Q: The target is an alphaproteobacterial PqqD family protein of the HPr-rel-A system, possibly one domain of it: MSAGPNNDDWVWVANPDHYILHEIGDSTFAFSRVSGTTHMLNLVSRAMLDYLAEHPKTLTQIIAGFAAYLEVPPEECPSGVVRRLFGELDEVGLVERVEP

The starting design is a 93-residue minibinder: MSKEERKKRIEELVEESPEAFRRFLERFKEIGAEEGLKVHVMENTEDENKEYQKFFYKLIFEEFGEPSEEPTDEMIDKVAEKVVKELKKMREQ

Modelled complex:
Amino acid sequence: MSAGPNNDDWVWVANPDHYILHEIGDSTFAFSRVSGTTHMLNLVSRAMLDYLAEHPKTLTQIIAGFAAYLEVPPEECPSGVVRRLFGELDEVGLVERVEP
Amino acid sequence: MSKEERKKRIEELVEESPEAFRRFLERFKEIGAEEGLKVHVMENTEDENKEYQKFFYKLIFEEFGEPSEEPTDEMIDKVAEKVVKELKKMREQ
Repeated sequence: MSAGPNNDDWVWVANPDHYILHEIGDSTFAFSRVSGTTHMLNLVSRAMLDYLAEHPKTLTQIIAGFAAYLEVPPEECPSGVVRRLFGELDEVGLVERVEP
Repeated sequence: MSKEERKKRIEELVEESPEAFRRFLERFKEIGAEEGLKVHVMENTEDENKEYQKFFYKLIFEEFGEPSEEPTDEMIDKVAEKVVKELKKMREQ
């Protein structure tokens, strides 16, 4: 169990060496080499994974920049939505904390 | 059928026939387990579930053409088997 809530200033990354992406039609599937589980991803979850794979980011940075990354208005990505999407990727182990 | 007509029809089927997708997910996970593939579908909002339902119906259209209403269990099994086979190949990289 994690010792506490995620700190918005902790740095996170998606490490492409730890998963394999495959597309069937328009849908993405991610095989985690760590868990051995295959995850079906929607478009927005795939985009956040790619965003974190580009370079490490804090949750604060993700909240501030994700709408621009998607090329949508900021009101489409309120902080609660971004936190939910991030939390799902963290829960299934597709993103990881960069040790300070 | 034009791409636009197929897209509209799939959107209608998503609204009319959510149960076929539920059965597809069940069969997909079961067939995956039989083949040694652990499958999770990430938690979704209603809009994200519609994305997955459209994916399912696109597979049905590709394999069988336009369904009249609800895909049969045999049709669902066929597309689930196809997806599992593709994902097994992905894992072998």

Where do they meet?

A: The binder's strand pairs with the target's strand at Thr38 and Met40. Its third and fourth helices cover target Ile20, His22, Ile24, Phe29, Phe31, Met40 and Asn42, and a loop approaches target Glu88. All structures and binding outcomes here are computed predictions, not measurements.

Q: Each candidate mutates the parent, the best binder so far. How does Leu37Phe with Glu51Met compare with the starting design?

A: It is predicted to bind far worse, with no reliable pose. In the parent, loop residue Leu37 grazes target Thr38, while Glu51, in the third helix, rests against target Asn42 and Leu43 and hydrogen-bonds to the latter's backbone. This pair cannot tell us which mutation is responsible.

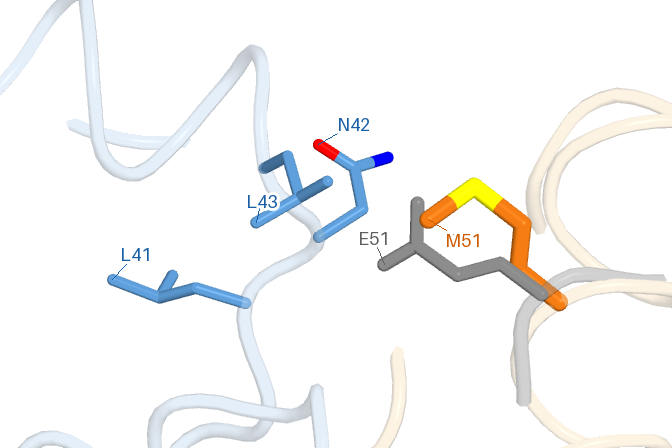
Glu51Met near target Leu41, Asn42 and Leu43, with the old side chain gray, the new one orange and target residues blue. These views use one predicted model apiece and draw its polar contacts as dashes; a bond that most other predictions lack is treated as absent in the text.

Q: Is Glu51Gly alone favourable or unfavourable?

A: Neither; it looks neutral in the prediction, and the parent stays. Glycine gives up all of Glu51's contacts, and binder Leu87 loses target Thr38, so those interactions seem dispensable.

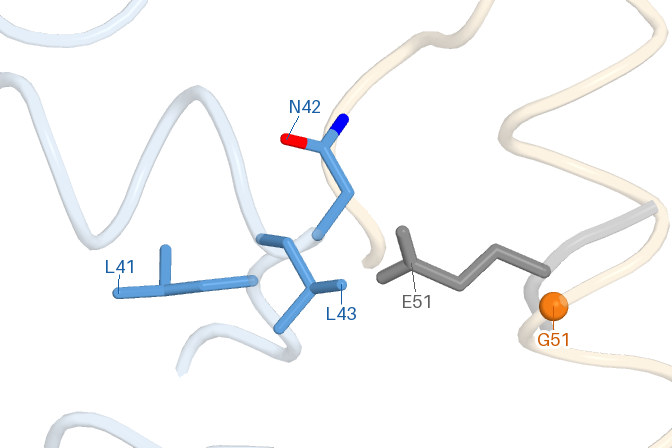
Glu51Gly beside target Leu41, Asn42 and Leu43.

Q: Should Leu59Tyr, in the third helix, be avoided?

A: Yes, predicted binding drops sharply. Leucine only brushes target Ile24, whereas tyrosine packs against it, but binder Glu86 loses both Ile24 and its hydrogen bond to target His22. The larger ring may crowd its neighbours.

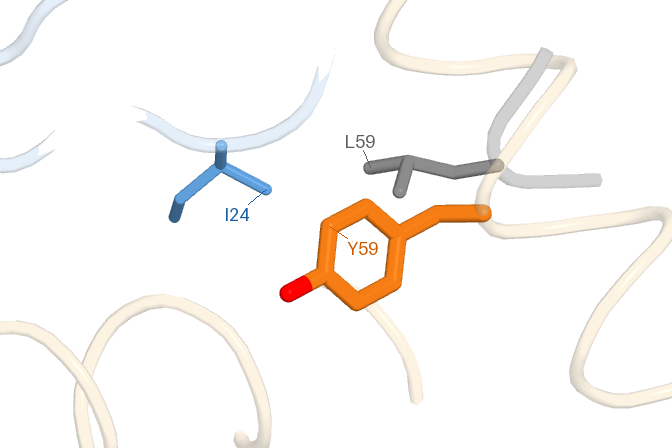
Leu59Tyr beside target Ile24.

Q: How does the binder fare after Val39Arg and Glu48Pro?

A: Far worse, by the prediction. Strand residue Val39 lightly touches target Thr37 and Thr38, and Glu48, in the third helix, hydrogen-bonds to target Asn42; neither replacement keeps a steady contact. The pose shifts, and binder His40 loses its backbone bonds to target Thr38 and Met40. A bulky charge in the strand or a proline in the helix could each be disruptive.

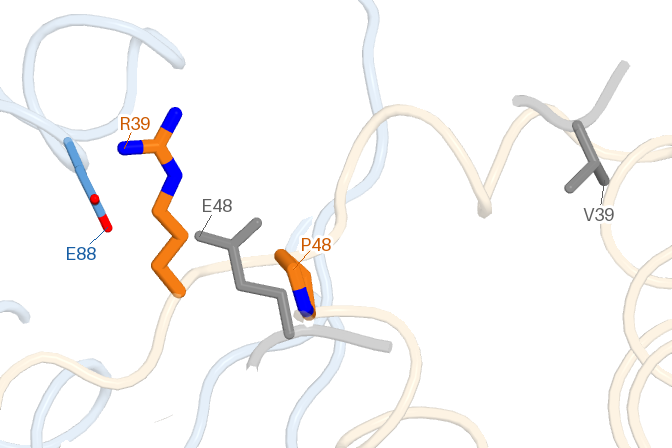
Val39Arg and Glu48Pro with target Glu88, the old binder overlaid on the new pose.

Q: Is His40Phe, in the binder's strand, favourable?

A: It is predicted to be unfavourable. Phenylalanine keeps the backbone bonds and the packing against target His39, and adds target Thr37, so the contacts do not explain the decline. Histidine's polar ring may suit this spot better.

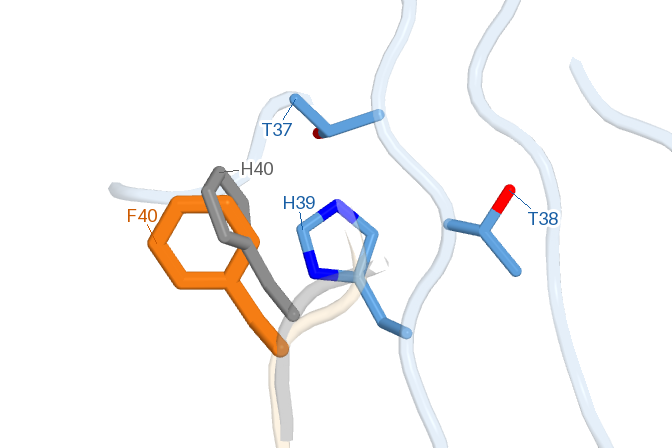
His40Phe beside target Thr37, Thr38 and His39.

Q: Should Tyr52Glu with Gln93Phe be avoided?

A: Yes, modelled binding falls a long way. Tyr52, in the third helix, lies against target Met40, Leu41 and Asn42, bonding to the backbone of Met40 and Asn42. Glutamate loses Leu41 and the Met40 bond, and binder His40 and Val41 also lose their hold on that methionine. At the binder's end, Phe93 touches target Ile20 just as glutamine does. The disruption suggests position 52, without isolating it.

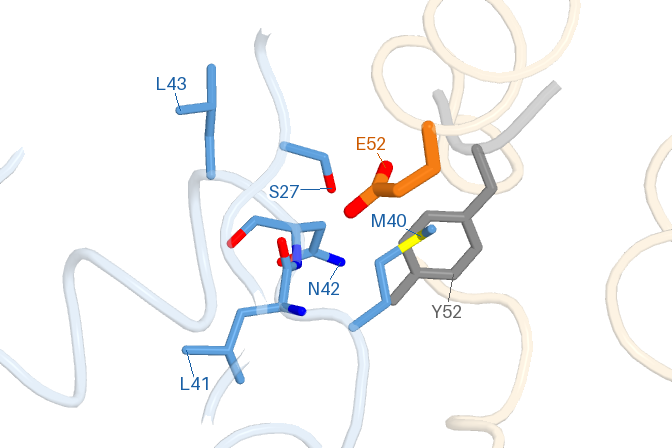
Tyr52Glu amid target Ser27, Met40, Leu41, Asn42 and Leu43.

Q: How does Tyr52Asp alone compare with the parent?

A: It is expected to bind worse. Aspartate retains only packing against target Met40, and binder Val41 and Glu51 lose contacts too. A short acid probably cannot cover this patch as a ring does, and its charge is poorly suited to methionine and backbone carbonyls.

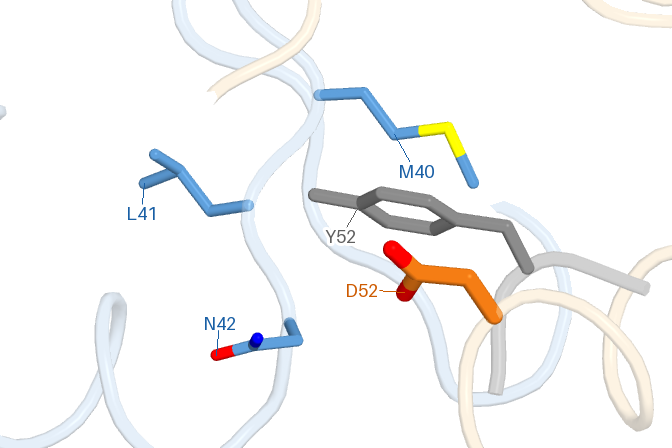
Tyr52Asp beside target Met40, Leu41 and Asn42.

Q: Are Glu43Arg and Phe55Trp together favourable or unfavourable?

A: Favourable in the prediction, and this candidate becomes the parent. Loop residue Glu43 sits near the like charge of target Glu88. Arginine instead packs against Glu88, forms hydrogen bonds involving backbone with target Arg84 and Glu88, and makes a salt bridge to target Glu91. In the third helix, Trp55 keeps phenylalanine's contacts with target Ile24, Ser27, Phe29 and Met40 and adds a hydrogen bond to the Ile24 backbone, though binder Glu51 loses its contacts. Relieved repulsion and the new ring donor are both plausible causes; neither is tested alone.

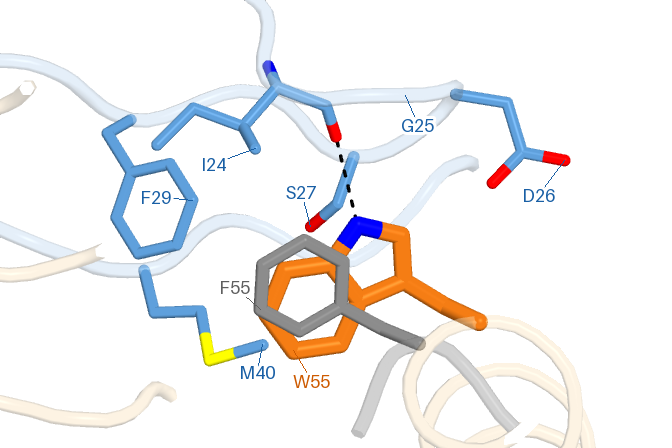
Phe55Trp amid target Ile24, Gly25, Asp26, Ser27, Phe29 and Met40.

Q: Should Arg91Gln, in the fourth helix, be avoided?

A: Not necessarily; it is computed to be neutral, and is not carried forward. Both side chains lean on target Phe31. Glutamine adds a hydrogen bond to target Thr38, which may do little more than replace one with water.

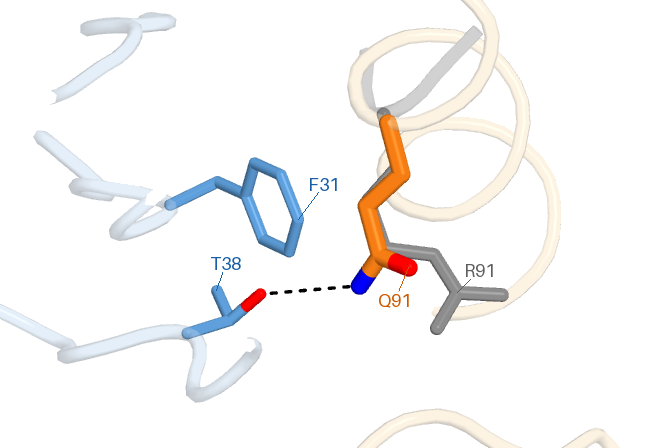
Arg91Gln beside target Phe31 and Thr38.

Q: How does Tyr52His compare with the parent?

A: It is predicted to bind better, and becomes the new parent. Tyrosine here packs against target Met40, Leu41 and Asn42 and bonds to the backbone of all three. Histidine packs against Met40 and Asn42 and bonds only to the Leu41 backbone. Fewer contacts do not explain a gain, but a compact, largely uncharged ring might fit more comfortably than tyrosine while offering a donor that the acids lack.

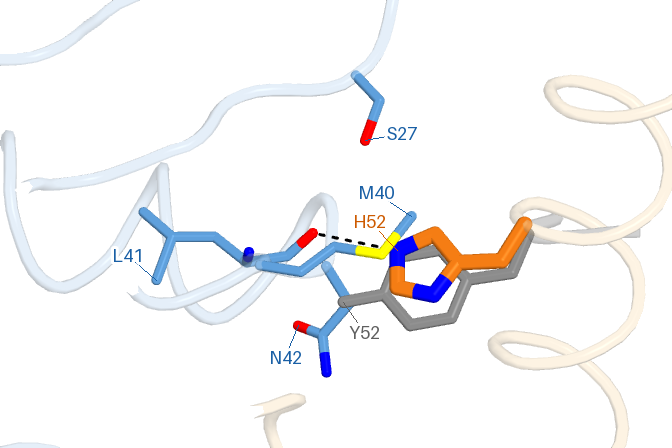
Tyr52His amid target Ser27, Met40, Leu41 and Asn42.

Q: Is Arg22Glu with Phe61Met favourable or unfavourable?

A: Neither, according to the prediction, so the parent stands. These positions, in the second and third helices, have no lasting target contact before or after.

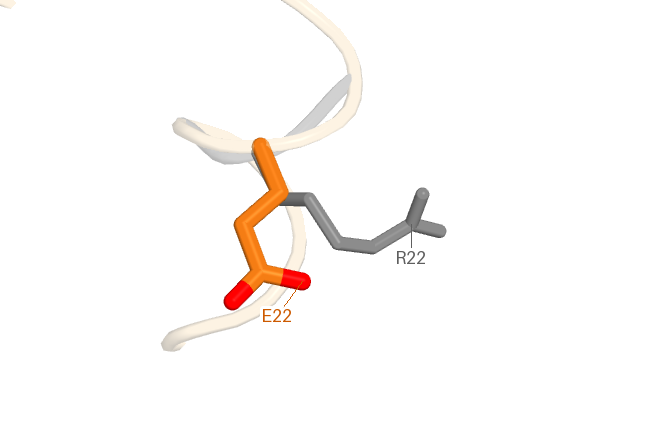
Arg22Glu, with no target residue close enough to draw.

Q: Should Lys54Glu with Arg91Gln be avoided?

A: Not necessarily; expected binding is about the same, and the parent is unchanged. Position 54, in the third helix, stays clear of the target with either charge. Gln91 again bonds to target Thr38. Binder Met42 and Glu51 gain contacts and Gln93 loses one, with no evident net effect.

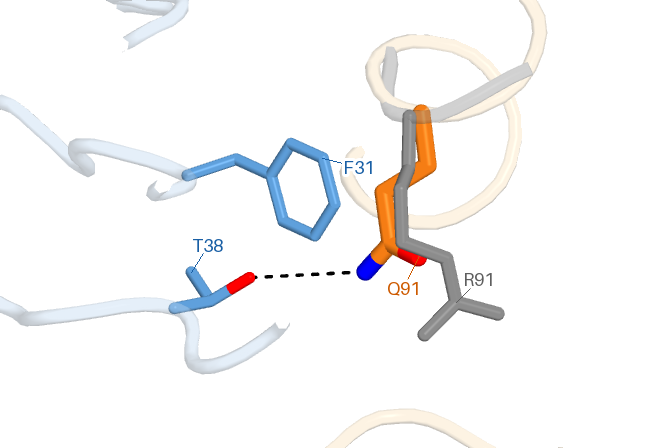
Arg91Gln near target Phe31 and Thr38.

Q: How does the binder fare after Val39Ser?

A: It is predicted to bind worse. Both residues only skim target Thr37 and Thr38, but binder Phe28 loses target Phe29, and Gln93 loses target Ile20. Valine's branched, hydrophobic side chain probably supports the binder's strand and core in a way serine cannot.

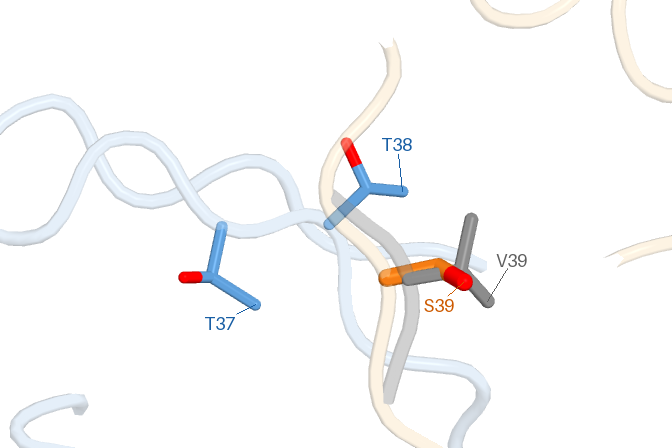
Val39Ser beside target Thr37 and Thr38.

Q: Is Leu37Tyr favourable or unfavourable?

A: Strongly unfavourable, in the prediction. Tyrosine loses leucine's faint contact with target Thr38, and binder Glu86 lets go of target His22, although Glu51 regains its contacts. Taken with the earlier Leu37Phe pair, this suggests that an aromatic ring fits poorly in this loop.

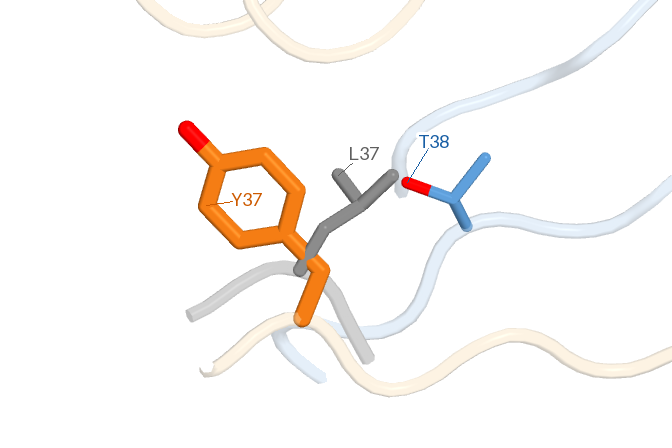
Leu37Tyr beside target Thr38.

Q: Should Thr72Ser with Arg91Gln be avoided?

A: Not necessarily; it is modelled as neutral and leaves the parent in place. Loop position 72 has no steady target contact either way. Gln91 bonds to target Thr38 and binder Glu51 regains contacts, while binder His52 loses its bond to target Leu41 and Leu87 loses Thr38.

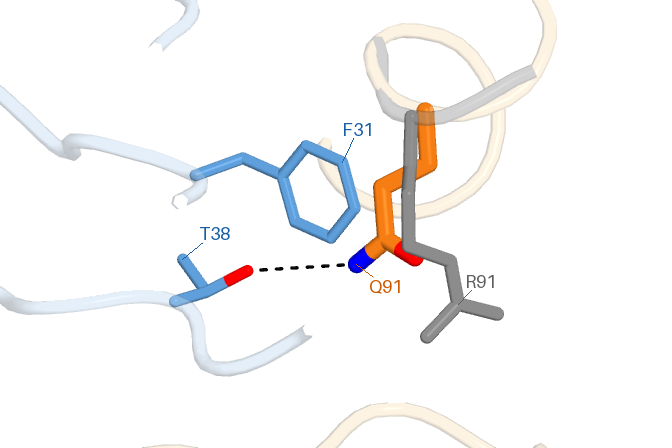
Arg91Gln with target Phe31 and Thr38.

Q: How does Tyr57Phe compare with the parent?

A: It is predicted to bind comparably, and is not kept. Neither ring at this third-helix position engages the target, so the hydroxyl appears unimportant for binding.

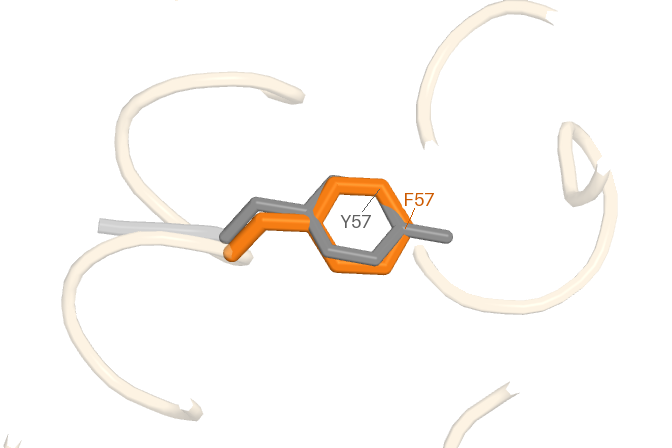
Tyr57Phe, with no target residue near enough to show.

Q: Is Val83Phe, in the fourth helix, favourable?

A: No, it is computed to be very unfavourable. Both residues pack against target Ile24. Binder Leu87 loses target Thr38, but that also happens in neutral candidates, and Met42 and Glu51 gain contacts. The contacts leave the drop unexplained; the ring may be too large to let the helix settle.

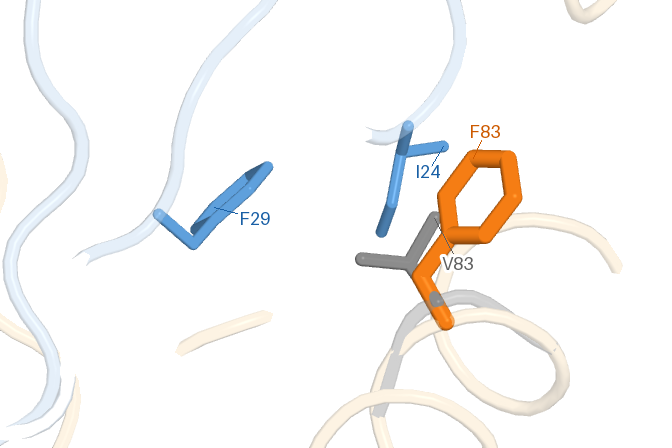
Val83Phe beside target Ile24 and Phe29.

Q: Should Val83Ile be avoided?

A: Not necessarily; predicted binding holds level, and valine stays. Isoleucine keeps the contact with target Ile24, suggesting room for one extra carbon but no reward for it.

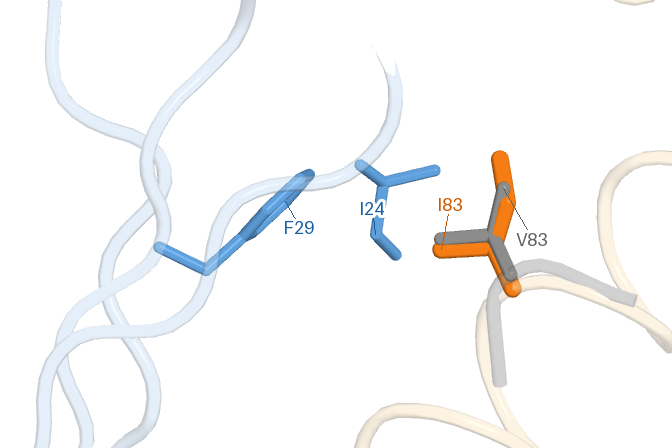
Val83Ile beside target Ile24 and Phe29.

Q: How does Met42Leu, in the loop after the binder's strand, compare?

A: It is expected to bind comparably, so the parent remains. Methionine packs against target Leu41 and Glu88 and makes a backbone bond with target Met40. Leucine keeps Leu41 and gains target Val92 but loses the other two. Either hydrophobic side chain seems to serve.

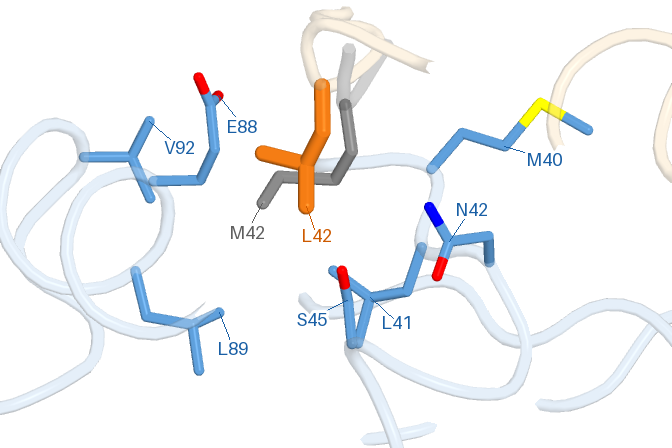
Met42Leu amid target Met40, Leu41, Asn42, Ser45, Glu88, Leu89 and Val92.

Q: Which design is best overall?

A: The one carrying Glu43Arg, Tyr52His and Phe55Trp, predicted to bind far better than the start, with a confidently modelled interface: MSKEERKKRIEELVEESPEAFRRFLERFKEIGAEEGLKVHVMRNTEDENKEHQKWFYKLIFEEFGEPSEEPTDEMIDKVAEKVVKELKKMREQ

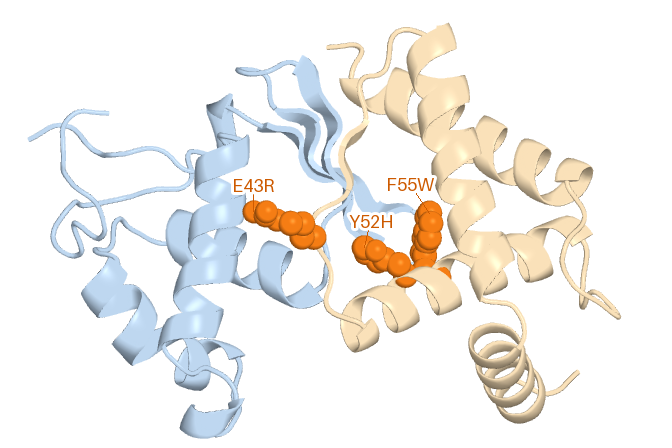
The final complex, with the target pale blue, the binder pale orange and the side chains that differ from the start as orange spheres.

Q: What does this target want from a binder?

A: The predictions favour a strand that pairs with target Thr38 and Met40 through binder Lys38, His40 and Met42, with histidine preferred to phenylalanine at 40. Target Ile20, Ile24, Phe29 and Phe31 are covered by hydrophobic side chains, notably binder Trp55, Val83, Leu87 and Met90. Around these, binder Glu48 bonds to target Asn42, Lys58 to target Asp26, and Glu86 to target His22.

They also favour a compact ring with a hydrogen-bond donor at binder position 52 and, as a pair, tryptophan at 55 and arginine at 43 near the target's acidic helix, although only Arg43's packing against target Glu88 persists in the final model. Binder positions 42, 51 and 91 tolerate some change.

The predictions argue against acids at 52, serine at 39, and aromatic rings at 37, 59 and 83. At those last four binder positions, modest aliphatic side chains are favoured even though they make little contact with the target.